# Fitting a helical minibinder to a minor capsid protein

The surface this binder covers, on the minor capsid protein of Companilactobacillus, is mostly loop and strand, with prolines and aromatic rings set among acidic side chains. The 68-residue minibinder meets it with its first and third helices.

Target sequence: MINLISPQRDMVTSAIKTIETIADDIPIFDSSESDSNGYPQIIISTGSTGDSQRAKNEQRSSYTLYVDYFDTVDNDHGLMMDTCFSIREYLKYLRLSSYNCSSVAFNQVEVIDNSTDQSLRHVTITMDYNITEKSFI

Starting binder: MSLSQRANQLIRQIKADPSEEQLPAVAELRRLAVILERSDDLYDQKMARATRKAIRNYAAARALGLHN

All structures and binding changes here come from a model's predictions, and none is measured. Each candidate is built on and compared with the reference, the best design so far.

## Helix 3 and the target's loops

The first candidate is R12->N/A33->L/Y43->R. Binder R12 forms a salt bridge with target D25 and touches target L79, while A33 has no consistent contact. On helix 3, Y43 lies against target P27, F29, G38, Y39 and P40, hydrogen bonding to the backbone of the last two. Predicted binding is weaker, and the binder cannot be placed reliably. Losing the tyrosine or the salt bridge could explain this.

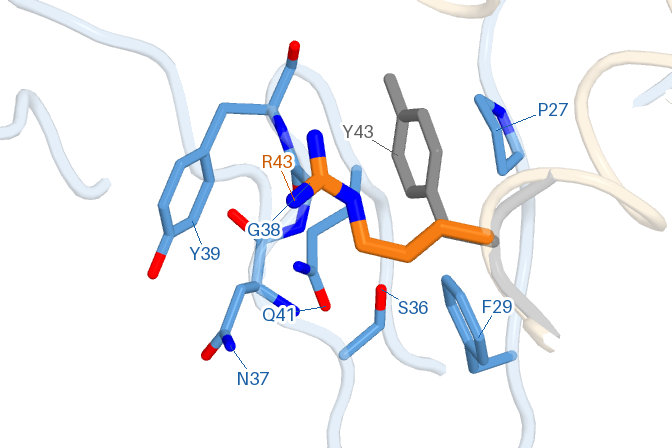
Y43->R is overlaid on the reference pose near target P27, F29 and Y39, with the old side chain gray, the new one orange and the target blue. Throughout, dashed lines are the polar contacts of just the one model drawn; a bond that most other predictions lack is treated as absent in the text.

M47->H/R49->K replaces a methionine resting on target P27 and an arginine paired with target E20. This candidate is predicted to bind worse, with no dependable pose. Histidine is more polar than methionine and lysine is shorter than arginine, so either contact may suffer.

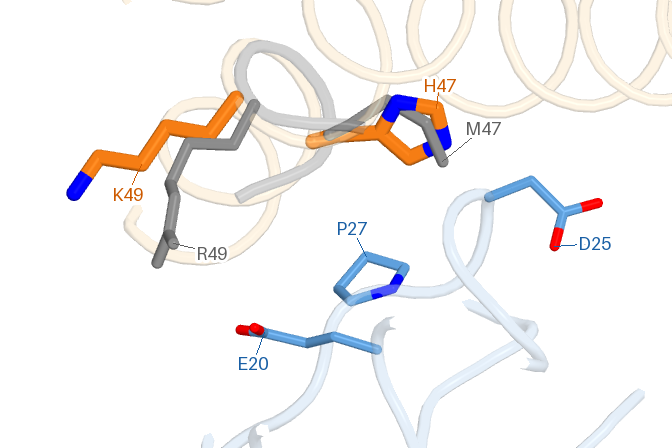
M47->H/R49->K is shown with target E20, D25 and P27.

Y43->I/K53->H changes the tyrosine along with a lysine that touches target D24 and hydrogen bonds to the backbone of target E20. Predicted binding is reduced, and the placement is uncertain. Isoleucine lacks tyrosine's ring and hydroxyl, though the histidine may share the blame.

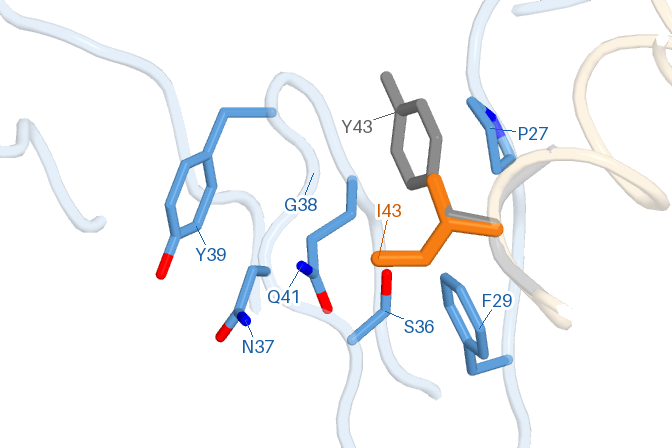
Y43->I is overlaid on the reference pose near target P27, F29 and Y39.

In Q5->F/Y43->W/N57->R, the tyrosine changes alongside Q5, which grazes target Y39, and N57, which hydrogen bonds to target D24. The result is weaker predicted binding and no clear pose. Tryptophan may be too bulky here, but its effect cannot be separated from the others.

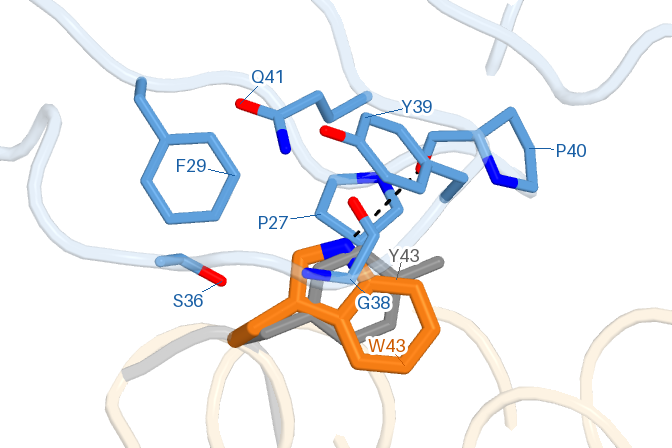
Y43->W is shown among target P27, F29, Y39 and P40.

Y43->S/K46->Y/R49->Y alters the tyrosine, the arginine paired with target E20, and binder K46. That lysine runs along target P27, I28 and F29, hydrogen bonds to the target's I28 backbone and forms a salt bridge with target E33. Predicted binding falls, leaving no trustworthy arrangement. Removing a ring and two positive charges probably strips away too much of helix 3's grip.

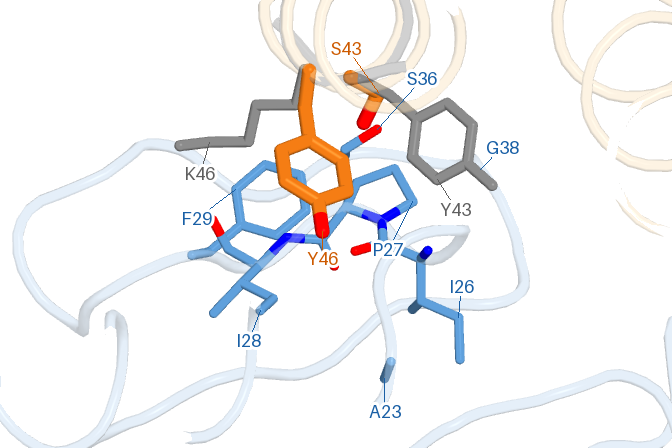
Y43->S/K46->Y is overlaid on the reference pose near target P27, I28 and F29.

A50->I enlarges a small helix 3 residue that touches only target D25. Predicted binding is much stronger, and this becomes the reference. I50 reaches across target D25, I26 and P27, suggesting that its branched hydrocarbon fills space alanine leaves empty. The gain comes even though I11 loses its packing against target D25, and K53 its contacts with target E20 and D24.

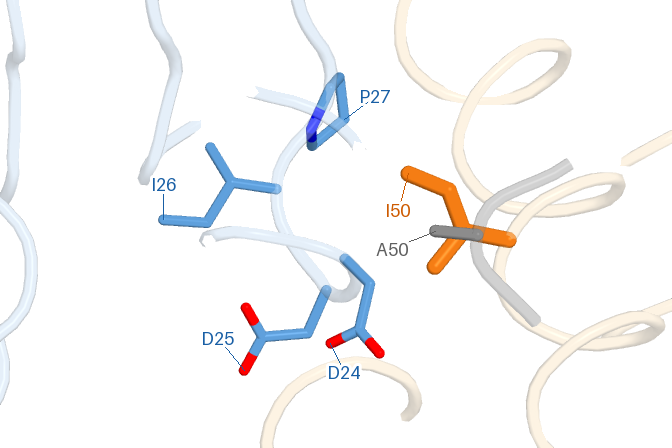
A50->I is shown beside target D24, D25, I26 and P27.

## The early turns of helix 3

With I50 in place, Y43->R is tried alone. The tyrosine in this reference keeps its earlier contacts and also touches target S36 and Q41. The candidate is predicted to bind far worse and has no reliable pose. Arginine can donate hydrogen bonds, but probably cannot reproduce the ring's fit against proline and phenylalanine.

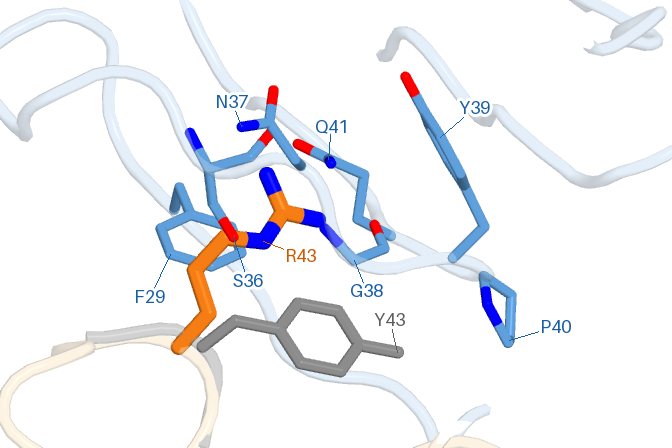
Y43->R is overlaid on the reference pose near target F29, Y39 and P40.

Q45->R changes a helix 3 glutamine with no lasting target contact. Predicted binding is essentially unchanged, and the mutation is not kept. The arginine finds no partner either, so its charge is probably too remote to matter.

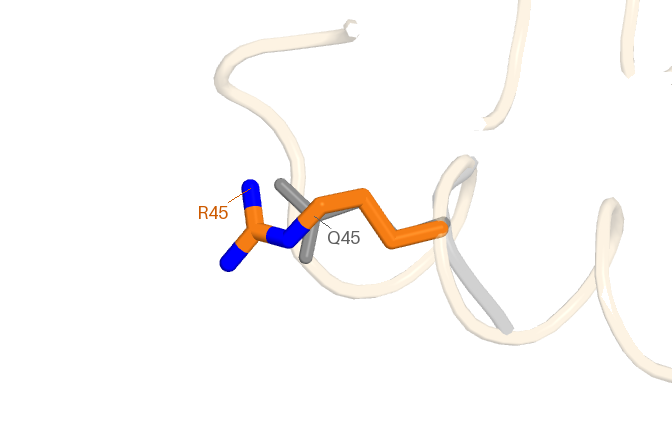
Q45->R is shown with no target residue close enough to draw.

Y43->M puts a flexible, nonpolar chain where the tyrosine meets target F29 and the loop around target Y39. Predicted binding drops sharply, and the binder's position becomes uncertain. Hydrophobicity alone seems insufficient, as methionine offers neither a flat ring nor a hydroxyl.

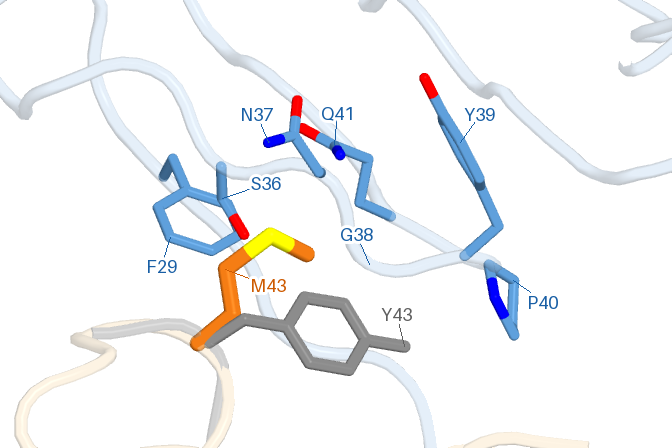
Y43->M is overlaid on the reference pose near target F29, G38 and Y39.

K46->W swaps out the lysine that bonds to the target's I28 backbone and E33 side chain. Much weaker predicted binding follows, without a settled pose. Tryptophan cannot form the salt bridge and may not fit where the slender lysine lies.

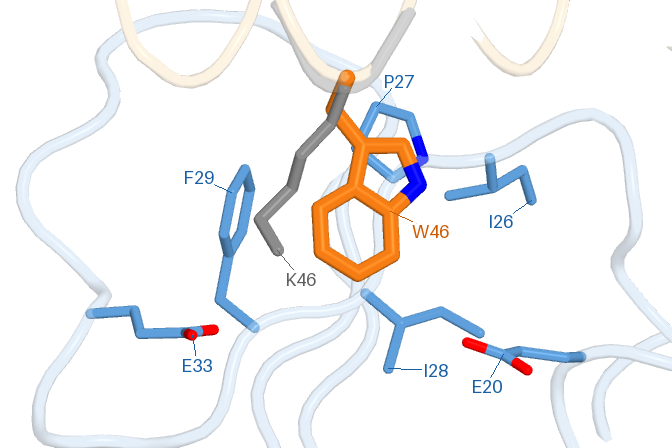
K46->W is shown with target P27, I28, F29 and E33.

Y43->R/K46->I changes both binder residues that lie across target P27 and F29. Predicted binding is greatly reduced, with no convincing placement. Y43->R does similar damage alone, so this says little about the isoleucine.

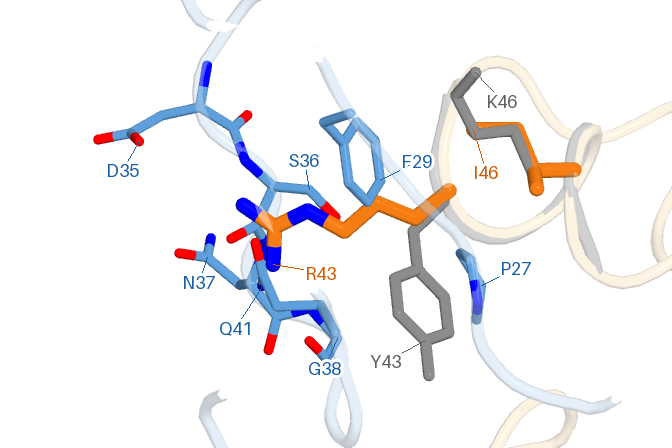
Y43->R/K46->I is overlaid on the reference pose near target P27, F29 and G38.

Y43->L/K46->W puts hydrophobic residues at the same two positions. It is predicted to bind much worse, and its pose is unresolved. The tryptophan could account for that by itself, although leucine also gives up the tyrosine's hydroxyl.

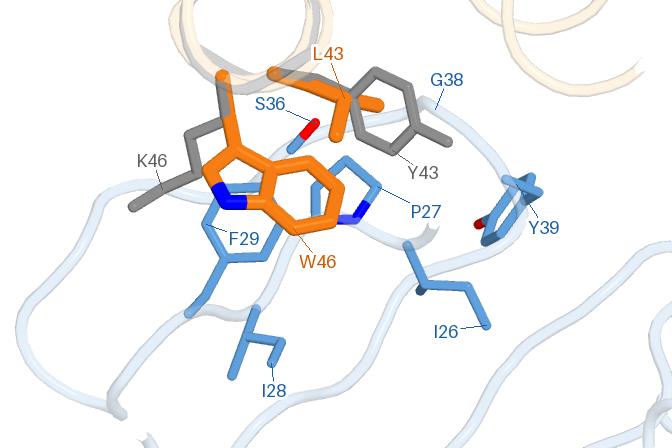
Y43->L/K46->W is overlaid on the reference pose near target P27, I28 and F29.

## Helix 1 and the target's aspartates

N8->H/I11->V moves to helix 1, where N8 hydrogen bonds to the backbone of target D25 and touches target P40, while I11 only brushes target D25. Predicted binding improves, and both mutations join the reference. H8 sits against target D25 and P40 without the hydrogen bond, V11 stays marginal, and Y43 loses contact with target S36. Better packing at position 8 is a plausible cause, but neither mutation is tested alone.

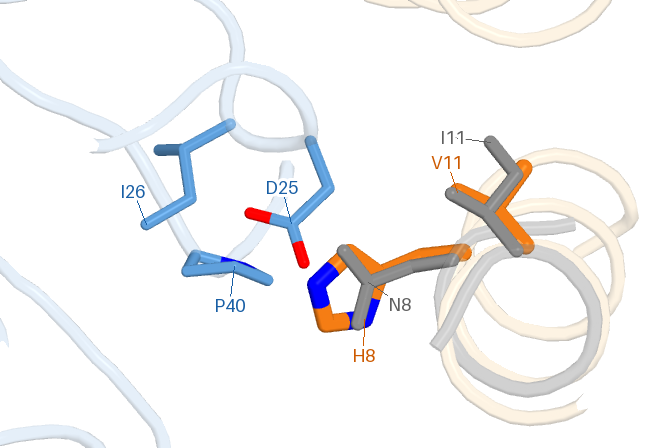
N8->H/I11->V is shown with target D25, I26 and P40.

V11->A/R12->H/K15->Y trims that marginal valine and replaces two basic residues: R12, paired with target D25, and K15, paired with target D24 and D25. Predicted binding is far weaker. The binder adopts a different pose, in which none of the new residues holds a steady contact. The lost salt bridges are the likeliest reason, though their separate contributions are unknown.

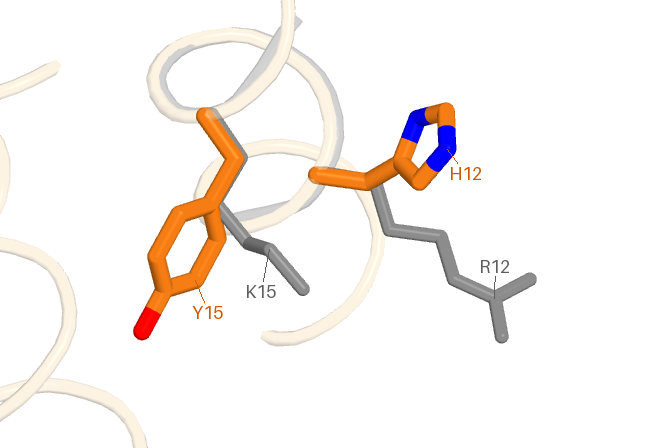
R12->H/K15->Y is shown with the reference binder overlaid on the new pose and no target residue within drawing range.

H8->L/R30->E/R31->E replaces the histidine against target D25 and P40, and reverses two helix 2 charges that have no regular target partner. This candidate is predicted to bind better and becomes the reference. L8 touches the same target residues, and Q5 gains a hydrogen bond to the backbone of target Y39. Leucine may suit the proline's nonpolar ring better. The glutamates make no steady contact, so contacts cannot explain any part they play.

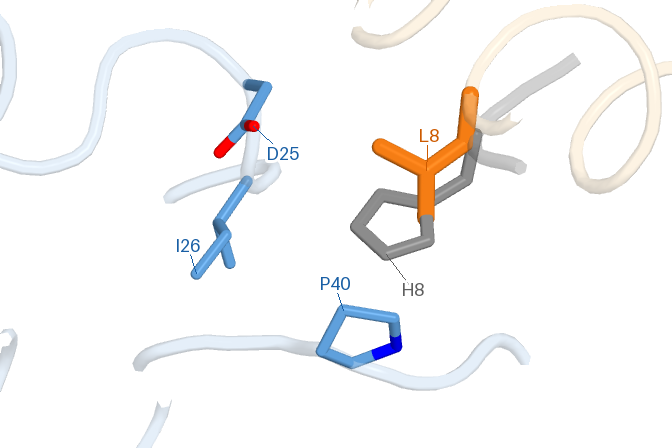
H8->L is shown beside target D25, I26 and P40.

L8->F/R12->Q/Y43->R changes that leucine, the arginine paired with target D25, and the tyrosine bonded to target Y39 and P40. Predicted binding is much reduced, and the reference stands. In a different pose, F8 takes over much of the tyrosine's site, on target P27, F29 and N37 through Y39. Q12 skims that same loop, and R43 lands on target I16 and I28 through D30. The shift may reflect losing the tyrosine and a salt bridge together.

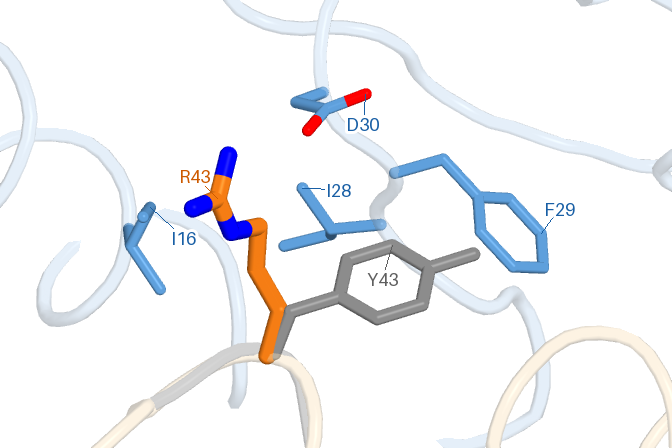
Y43->R is shown near target I16, I28, F29 and D30, with the reference binder overlaid on the new pose.

## The whole interface

The best design carries N8->L/I11->V/R30->E/R31->E/A50->I. It is predicted to bind far better than the start, with a confidently modelled interface.

Final binder: MSLSQRALQLVRQIKADPSEEQLPAVAELEELAVILERSDDLYDQKMARITRKAIRNYAAARALGLHN

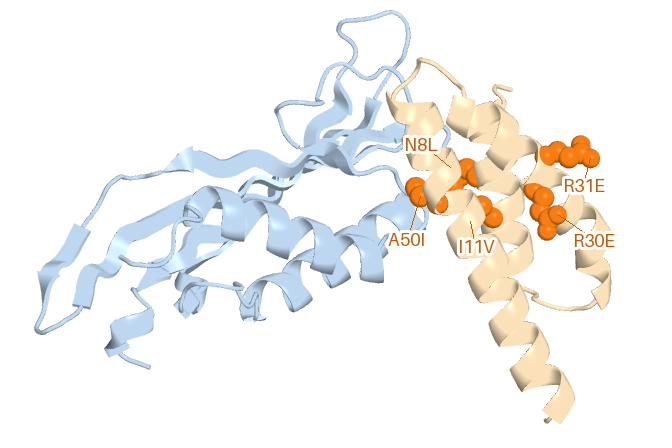
The final complex shows the target in pale blue and the binder in pale orange, with side chains that differ from the start as orange spheres.

On helix 3, the predictions favor a branched hydrophobic residue at position 50, where isoleucine covers target D25 through P27 and gives the only gain traceable to a single mutation. They favor tyrosine at 43, for ring packing and hydrogen bonds to the target's Y39 and P40 backbone, and lysine at 46, to follow the target strand and reach its E33. Around these, L42 touches target F29 and E33, and M47 rests on target P27.

On helix 1, the favored combination has leucine at 8 against target D25 and P40, glutamine at 5 bonding to the target's Y39 backbone, and positive side chains at 12 and 15 facing the aspartates. The evidence for these comes only from combined mutations and modelled contacts.

The predictions argue against replacing Y43, since every candidate that does so fares worse, against tryptophan at 46, and against removing the charges at 12 and 15 together. Adding positive charge at 45, off the contact surface, brings no predicted benefit.